The binder covered a largely nonpolar surface of the sulfurtransferase complex subunit TusC from Neptunomonas, made up of one face of a helix and the strands beside it, with charged residues along the rim. All structures and binding effects described here were model predictions, and experiments could show otherwise.

Target sequence: MQQKKLLIILSRAPYGNAHSKDALDIALTAAAFEQEVALLFCEDACSILLNSQQPEKTGQKNLASICSALPMYDIETLYVEQRALKENGINASDLILPAHEVDQAAIASLIRESDIVLRF

Starting sequence of the 93-residue minibinder: VQLLPPDDEGGTDEEVEANSTAFEEFVRDILRRARRRLRRARKRGGGSESEEVQEFAEALVRKLNKLLEVLKYLGWTDFYEEAKEEVRELRRQ

Structure prediction before any mutation:
């Protein structure tokens, strides 16, 4: 019977803090326990879905590598904020994984349809 | 970390409480599922002392502790402490 729908919203740039990694870890954990997980990348977090640009001395792990594991955990429902793509100059075709572009009305609906919403 | 209400105007007191209850039930369900998996692994691995079972238990505990930190960030100190103790019990078995 009871999967819970978990929506995890990432809103911070991928490096310089642990928030985005924590969000991905929680998503993978929930999916490992058969929960339905969707990810929404807002604001600066949309750049997480780009290939890491470099250099090895960042000190932070490559979050794109973690994202590449998402389909293996059956986390295939990814959303990206349309305005964030435009403001960051990112084409949806440049993302390392397929993601649905969503506007603010769609985001409000996603939040309403979810059983649990966590924002990082 | 924020637990968001179901609408964008900030929830009513009842909606906020319902969201809190839903997340609490979510965490409890994950803990129940984790206990079941560990119990099964211990049966199949010939008891809790198998090195493979110990490694599985450690990996599971690590994931659970990461999830429980969300409770701490939300300020749910009593539930956090309760859940942490349950994870310790899972590890010791």
């Amino acid at each position: 019977m009871q999967q819970k729908k978990l929506l995890i919203i990432l809103s911070r740039a991928p490096y310089g803090n642990a928030h985005s990694k924590d969000a991905l870890d929680i998503a993978l954990t929930a999916a490992a326990f058969e929960q339905e997980v969707a990810l929404l990348f807002c604001e600066d977090a949309c750049s997480i879905l780009l290939n890491s640009q470099q250099p090895e001395k960042t000190g932070q792990k490559n979050l794109a590598s973690i994202c590449s594991a998402l389909p293996m955990y059956d986390i295939e429902t990814l959303y990206v904020e349309q305005r964030a793509l435009k403001e960051n100059g990112i084409n949806a075709s440049d993302l390392i994984l397929p993601a649905h572009e969503v506007d603010q009305a769609a985001i409000a609906s996603l939040i309403r349809e979810s059983d649990i919403v966590l924002r990082f | 970390v924020q637990l968001l209400p179901p609408d964008d105007e900030g929830g009513t007191d009842e909606e906020v409480e319902a969201n809190s209850t839903a997340f609490e039930e979510f965490v409890r369900d994950i803990l129940r599922r984790a206990r079941r998996r560990l119990r099964r692994a211990r049966k199949r691995g010939g008891g809790s002392e198998s090195e493979e079972v110990q490694e599985f238990a450690e990996a599971l505990v690590r994931k659970l502790n990461k999830l429980l930190e969300v409770l701490k960030y939300l300020g749910w100190t009593d539930f956090y402490e309760e859940a942490k103790e349950e994870v310790r019990e899972l590890r010791r078995q």

The binder's N-terminal loop ran along the target's C-terminal strand, with backbone hydrogen bonds from Q2 to target R119 and from L4 to target V117. From the binder's first helix, F23 and F26 met a patch around target I116, while I30, R33, A34 and R37 surrounded target F33. Its second helix lay against target D25, I26, F33 and L118. Each design was compared with the parent, meaning the best design up to that point. Edits always refer to the binder.

## Design 1

A34→P was predicted to be strongly deleterious. The parent's A34 sat in the first helix against target F33, and with proline there the complex could not be modelled with confidence. Proline lacks the amide hydrogen needed for helical hydrogen bonding, so it probably distorted the segment surrounding the target's ring.

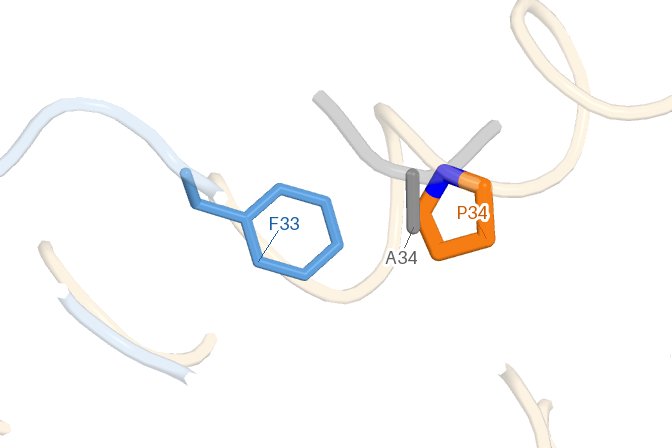
Binder edit A34→P beside target F33, with the old side chain in gray, the new one in orange and target residues in blue. Throughout, dashed lines are the polar contacts of just the one model drawn; the text follows the consensus of the predictions, so the two can differ.

## Design 2

D7→T was neutral in the prediction. D7, in the N-terminal loop, had only grazed target R112, and threonine made no lasting contact with the target. The negative charge there appeared to contribute little.

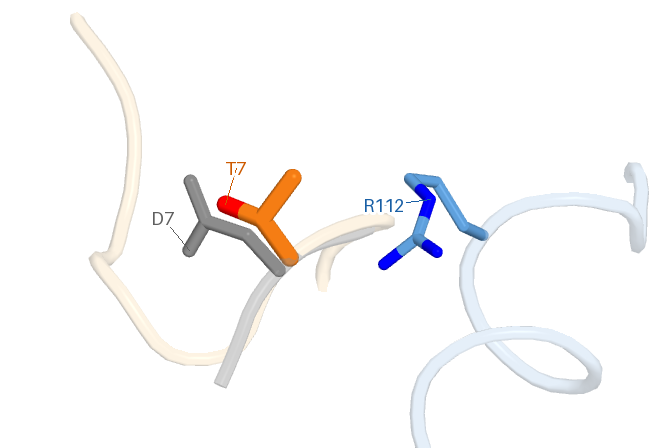
Binder edit D7→T near target R112.

## Design 3

Q2→E came out level with the parent in the prediction. Glutamate kept the backbone hydrogen bond to target R119 and added a salt bridge to the same residue. Ion pairs on a flexible loop compete with water, which may explain why this one brought no clear gain.

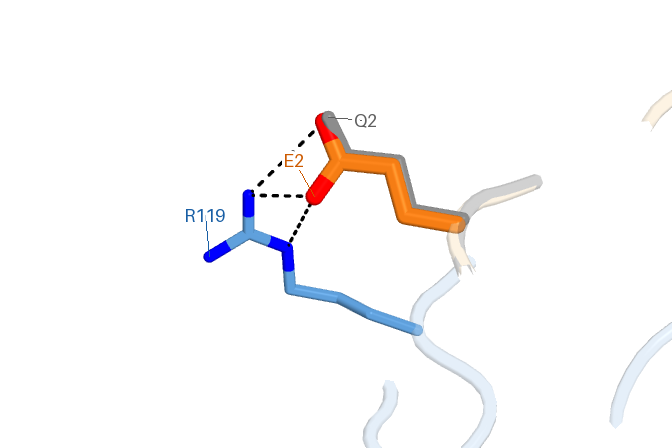
Binder edit Q2→E next to target R119.

## Design 4

V1→I had no appreciable effect on predicted binding. Both side chains rested against target F120 at the end of the strand. Isoleucine is branched and nonpolar like valine, and its extra carbon seemed to add nothing useful.

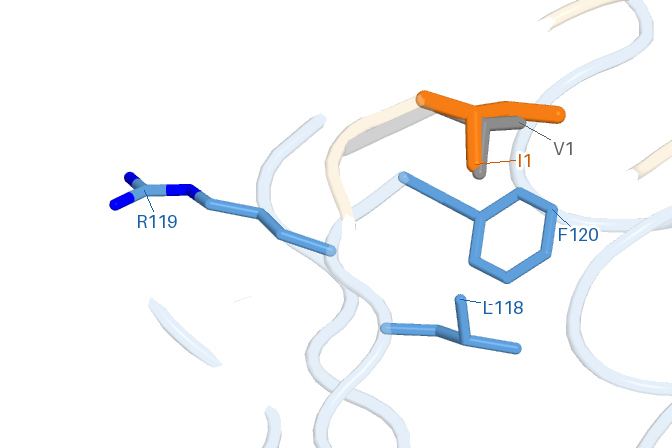
Binder edit V1→I with target L118, R119 and F120.

## Design 5

L3→Y was predicted to be deleterious. Tyrosine still lay against target L118, as leucine had, so a lost contact did not account for the result. A rigid ring with a polar hydroxyl may have fitted this nonpolar site less well than an aliphatic side chain.

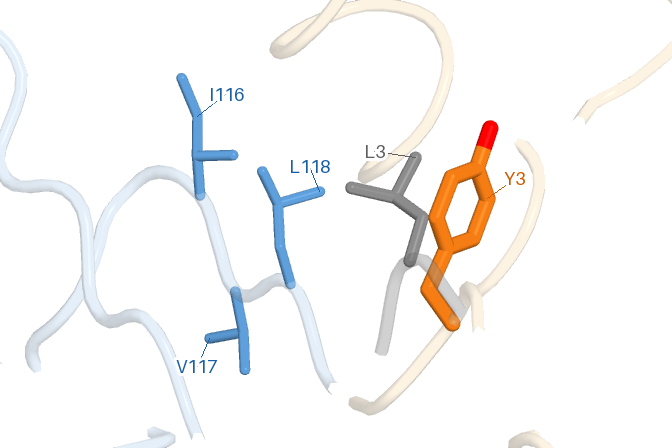
Binder edit L3→Y beside target I116, V117 and L118.

## Design 6

A34→W + L60→F came out far behind in the prediction. In the parent, A34 and L60 both touched target F33, one from each helix, whereas the edited binder had no reliable placement on the target. Two larger aromatic side chains plausibly overfilled the space around that ring, although their separate effects could not be told apart.

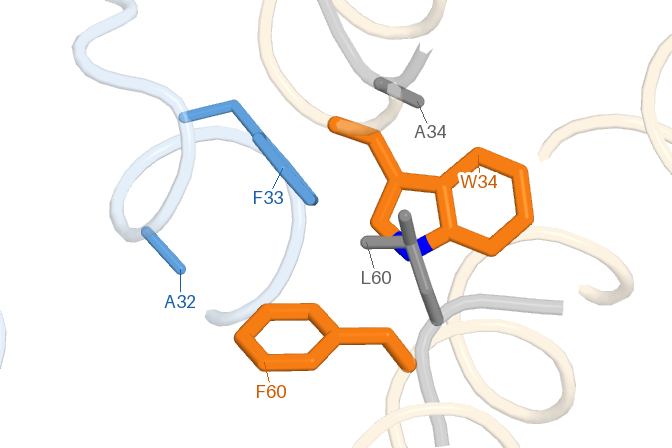
Binder edits A34→W + L60→F around target A32 and F33.

## Design 7

K63→S was predicted to be neutral. K63, in the second helix, had made only marginal contact with target T29, and serine settled against that residue. Neither the length nor the charge of lysine seemed to be needed here.

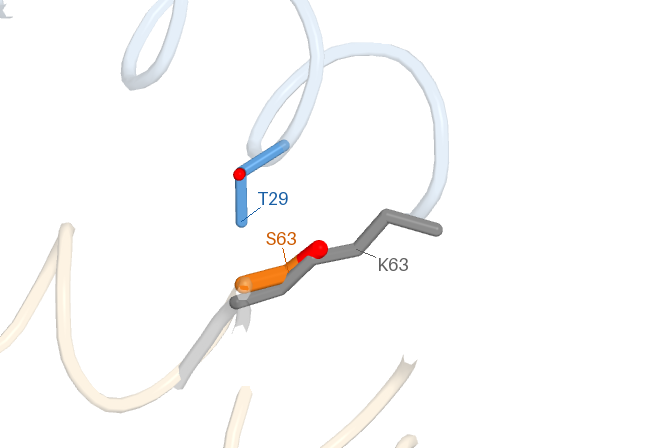
Binder edit K63→S facing target T29.

## Design 8

L3→D was strongly deleterious in the prediction. Leucine had covered target L118, and no confident complex emerged with aspartate in its place. Burying a carboxylate against a hydrophobic side chain costs hydration and offers no pairing in return. Together with the tyrosine result, this suggested that position 3 was a nonpolar anchor for the loop.

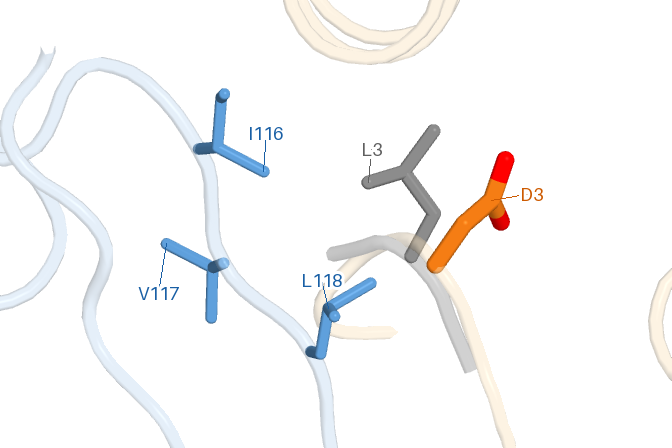
Binder edit L3→D beside target I116, V117 and L118.

## Design 9

R33→E was predicted to be beneficial, and this design became the parent. Arginine had leaned on target F33 and formed a salt bridge with target E34. Glutamate gave up the bridge but kept the contact with the ring, and both it and binder I30 now touched target M1.

The added contact with the target's N-terminus may have outweighed the lost ion pair. The edit also removed a positive charge from an arginine-rich stretch of helix, which could have eased repulsion within the binder, and binder R37 remained to pair with target E34.

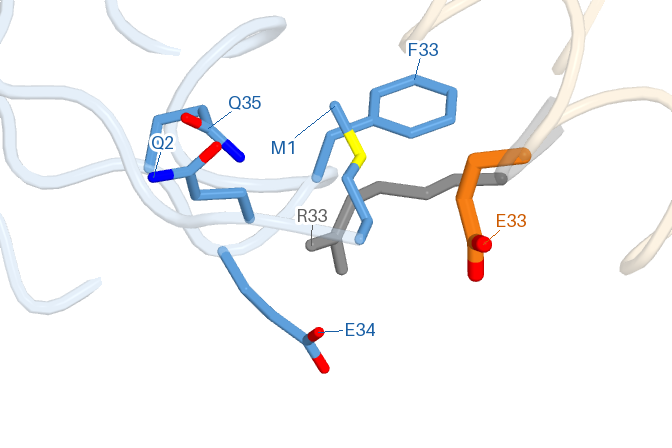
Binder edit R33→E among target M1, Q2, F33, E34 and Q35.

## Design 10

D29→E left predicted binding about the same as in the new parent. Aspartate, in the first helix, had lain against target M1, while the longer glutamate only brushed target M1 and Q2. The charge was conserved, and the looser contact apparently mattered little.

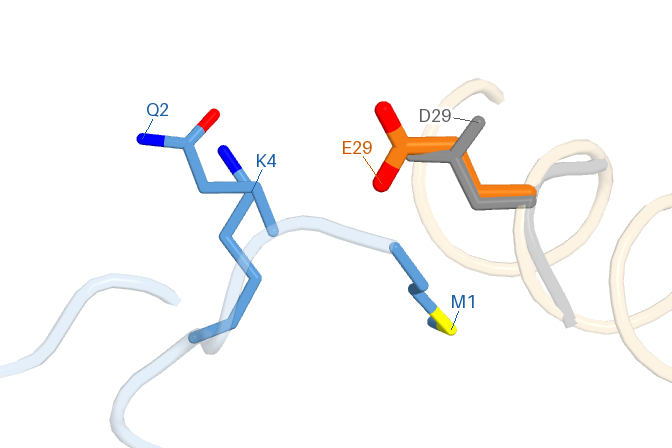
Binder edit D29→E near target M1, Q2 and K4.

## Design 11

L4→F + R37→N was neutral overall in the prediction. Phenylalanine retained the backbone hydrogen bond to target V117 but lost leucine's side-chain contact with it. Asparagine was scarcely in reach of target F33, and it replaced neither arginine's hydrogen bond to the backbone of target A32 nor its salt bridge with target E34. Binder K63 also left target A32.

Elsewhere, binder N19 and A22 moved against target I116, and N19 formed a hydrogen bond to the backbone of target V117. These gains may have offset the losses, or the contacts of R37 may have been worth less than they appeared.

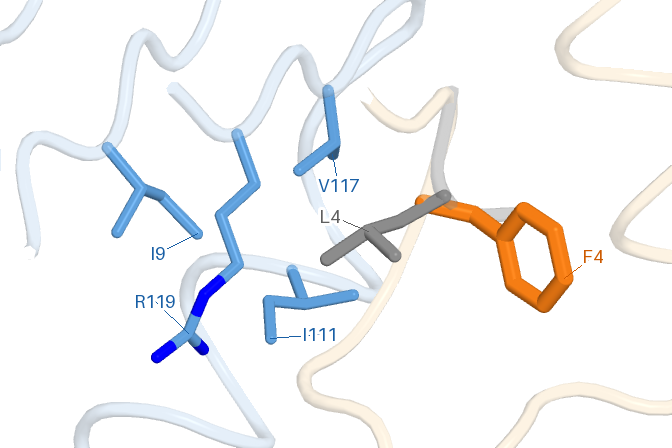
Binder edit L4→F with target I9, I111, V117 and R119.

## Design 12

I30→F + Y73→W came out even with the parent in the prediction. Binder F30 kept isoleucine's contacts with target M1 and F33 and extended to target T29. In the second helix, W73 lay against target D22 and F120, where tyrosine had only skimmed D22. Binder V70 gained contact with target L118, but L67 lost target I26. The larger rings were accommodated, yet they seemed to redistribute the packing without improving it.

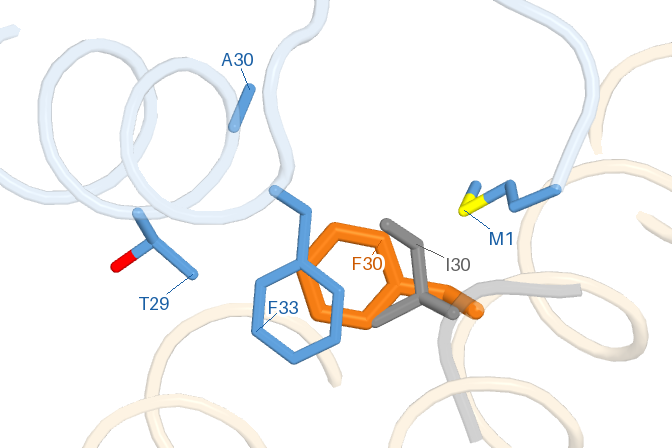
Binder edit I30→F among target M1, T29, A30 and F33.

## Design 13

K63→H + E69→K came out ahead in the prediction and became the parent, carrying R33→E with it. Histidine preserved lysine's contacts with target T29 and A32 and added a hydrogen bond to T29. E69 had made no stable contact, whereas K69 reached target D22 and formed a salt bridge. In addition, binder E25 paired with target K4, F26 met target A30, and L67 met target T29.

Both edits were chemically suited to the target helix: an imidazole can both cover and hydrogen-bond to a threonine, and a lysine complements an acidic rim where a glutamate would tend to be repelled. Neither edit was tested alone, so the gain belonged to the pair.

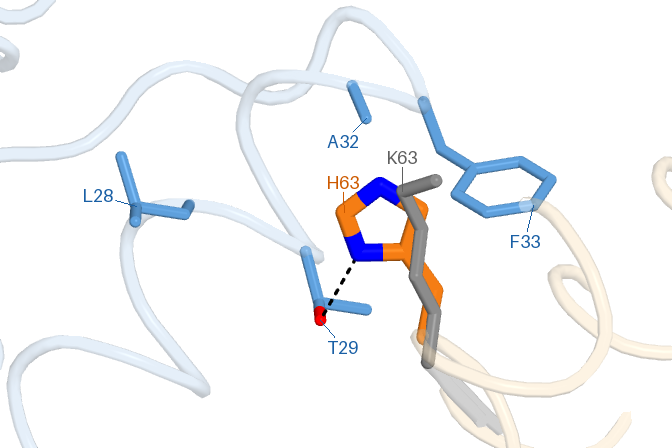
Binder edit K63→H facing target L28, T29, A32 and F33.

## Design 14

L4→K was predicted to be neutral. Leucine had rested against target V117 and R119 and made the backbone hydrogen bond to V117, but lysine retained only a faint contact with R119. Binder P5 and P6 instead settled on target I111 and I9, and F26 reached target M1. The loop appeared able to compensate by shifting, which made position 4 look more tolerant than position 3.

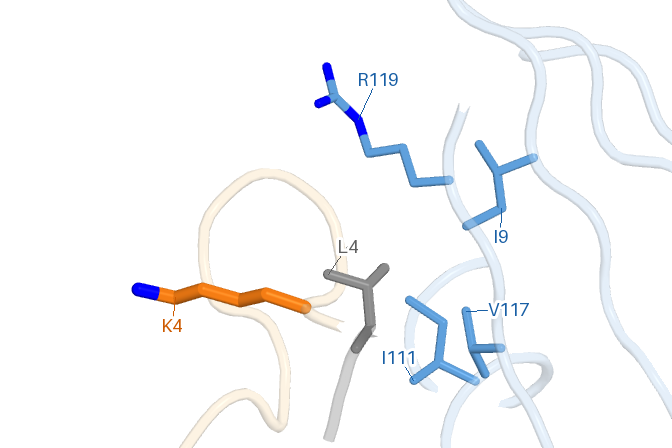
Binder edit L4→K with target I9, I111, V117 and R119.

## Design 15

V1→R + E33→F fell far behind the parent in the prediction. Arginine lost valine's contact with target F120 and found no stable replacement. The backbone hydrogen bonds from binder Q2 and L4 to the target strand also disappeared, as did the side-chain contact of L4 with target V117. The new phenylalanine touched target M1 and F33, just as glutamate had.

New contacts from binder N19 to target V117 and from H63 to target F33 did not make up the difference. Release of the loop from the strand was a plausible cause, though removing the acid at position 33 could also have contributed.

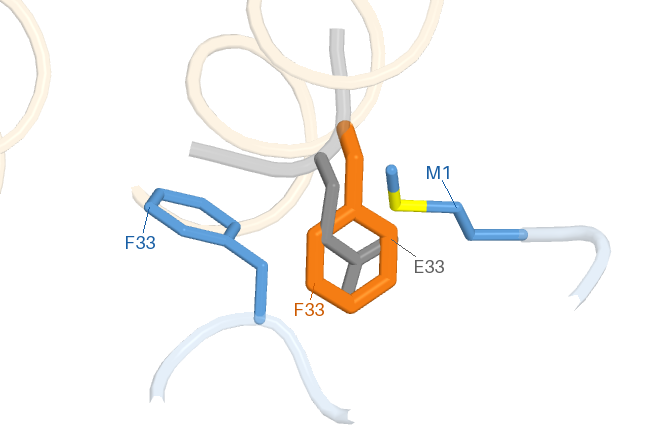
Binder edit E33→F beside target M1 and F33.

## Design 16

A34→L + H63→Q was predicted to be deleterious. Despite being larger than alanine, leucine hardly met target F33. Glutamine kept the hydrogen bond and contact with target T29 but no longer reached target A32. Binder F26, L67 and V70 also lost their contacts with target A30, T29 and F120, respectively. Extra bulk at position 34 may have pushed the helices off the surface, consistent with the tryptophan design, but the loss of histidine could have shared the responsibility.

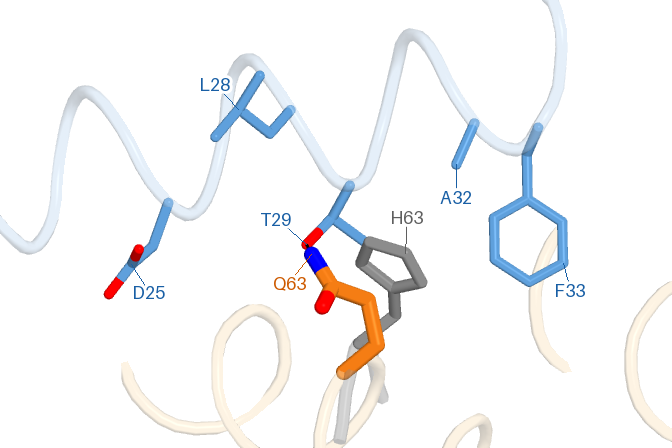
Binder edit H63→Q facing target D25, L28, T29, A32 and F33.

## Design 17

E33→D + V70→K came out behind in the prediction. Aspartate preserved the contacts with target M1 and F33. Lysine kept valine's contact with target F120 but left target I26 for L118, and it formed a hydrogen bond to the backbone of target R119.

Binder L4 lost its backbone bond to target V117 and its contact with R119, and the salt bridge from binder E25 to target K4 broke. Binder V1, P5 and F26 picked up target H19, I111 and M1. A long, charged side chain in valine's nonpolar site may have displaced the neighboring loop, although the shorter acid at position 33 could not be excluded as a cause.

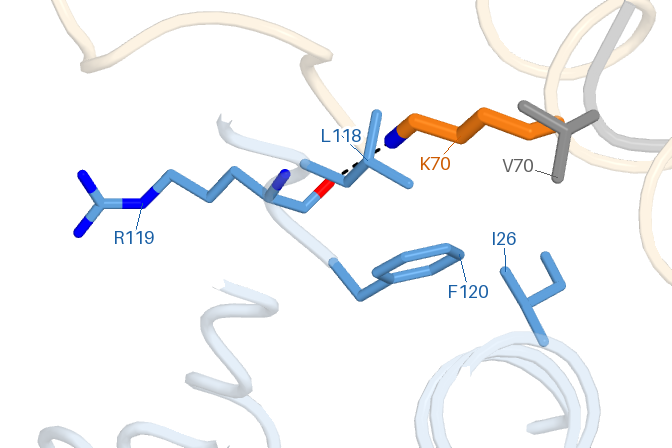
Binder edit V70→K among target I26, L118, R119 and F120.

## Design 18

D7→L made no clear difference to predicted binding. Aspartate had been at the fringe of target I111, and leucine made only glancing contacts with target A108, I111 and R112. Binder F26 exchanged target A30 for M1. As with threonine earlier, position 7 seemed too peripheral for its chemistry to matter.

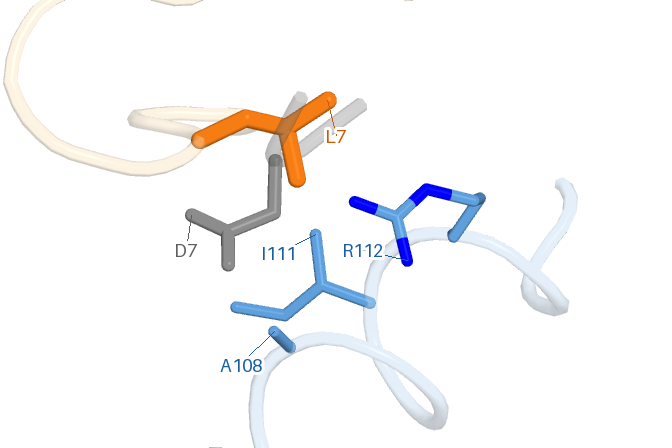
Binder edit D7→L near target A108, I111 and R112.

## Design 19

E33→M + R37→V was predicted to be strongly deleterious. Methionine maintained the contacts with target M1 and F33, but valine made none of arginine's interactions with target A32, F33 and E34. The second helix loosened as well, with binder H63 no longer resting against target T29 and A32, and L67 leaving T29.

Losing the contacts of R37 had been tolerated in design 11, so that alone was an incomplete explanation. Valine's low helix propensity, the removal of the acid at position 33, or both may have unsettled this end of the interface.

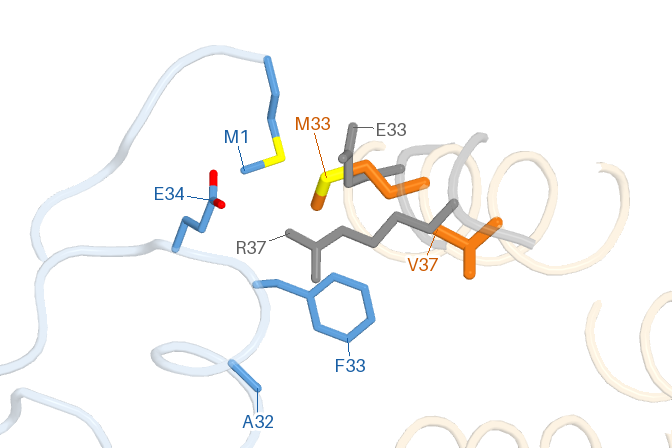
Binder edits E33→M + R37→V around target M1, A32, F33 and E34.

## Final design and preferences of the target

The best design overall was design 13, which carried R33→E + K63→H + E69→K. It came out far ahead of the starting binder in the prediction, and its interface was modelled with confidence.

Final sequence: VQLLPPDDEGGTDEEVEANSTAFEEFVRDILREARRRLRRARKRGGGSESEEVQEFAEALVRHLNKLLKVLKYLGWTDFYEEAKEEVRELRRQ

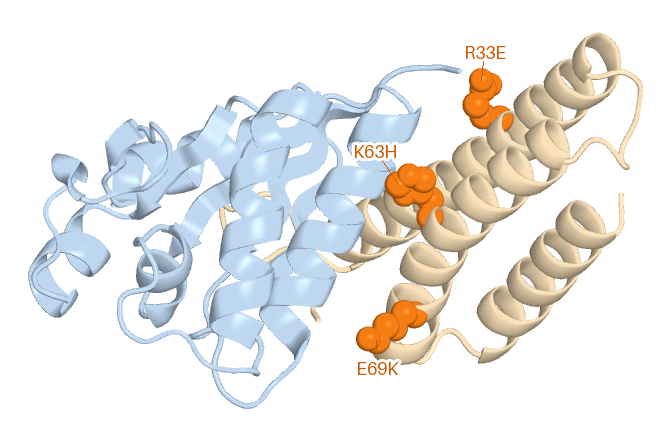
The whole final complex, with the target in pale blue, the binder in pale orange and the side chains that differ from the start as orange spheres.

Along the target's C-terminal strand, the predictions favored a binder loop paired through its backbone, with leucine at position 3 over target L118 and valine or isoleucine at position 1 against target F120. Binder positions 2, 4 and 7 tolerated the changes tried. Binder F23 and F26 covered the patch around target I116 but were never edited, so their importance was inferred from contacts alone.

Around target F33, the predictions favored a small alanine at binder position 34, a hydrophobic residue at 30 and glutamate at 33, which also reached target M1. R37 supplied polar contacts to target A32 and E34, though it was dispensable in one combination. Along the target helix, they favored histidine at binder position 63 against target T29 and A32 together with lysine at 69 opposite target D22, while valine at 70 covered target I26 and F120.

The edits most clearly disfavored were aspartate or tyrosine at binder position 3 and proline at 34. On the weaker evidence of paired edits, the predictions also argued against bulk at 34, positive charge at 1 or 70, and nonpolar replacements for E33. An added salt bridge or a larger contact area did not by itself ensure better predicted binding.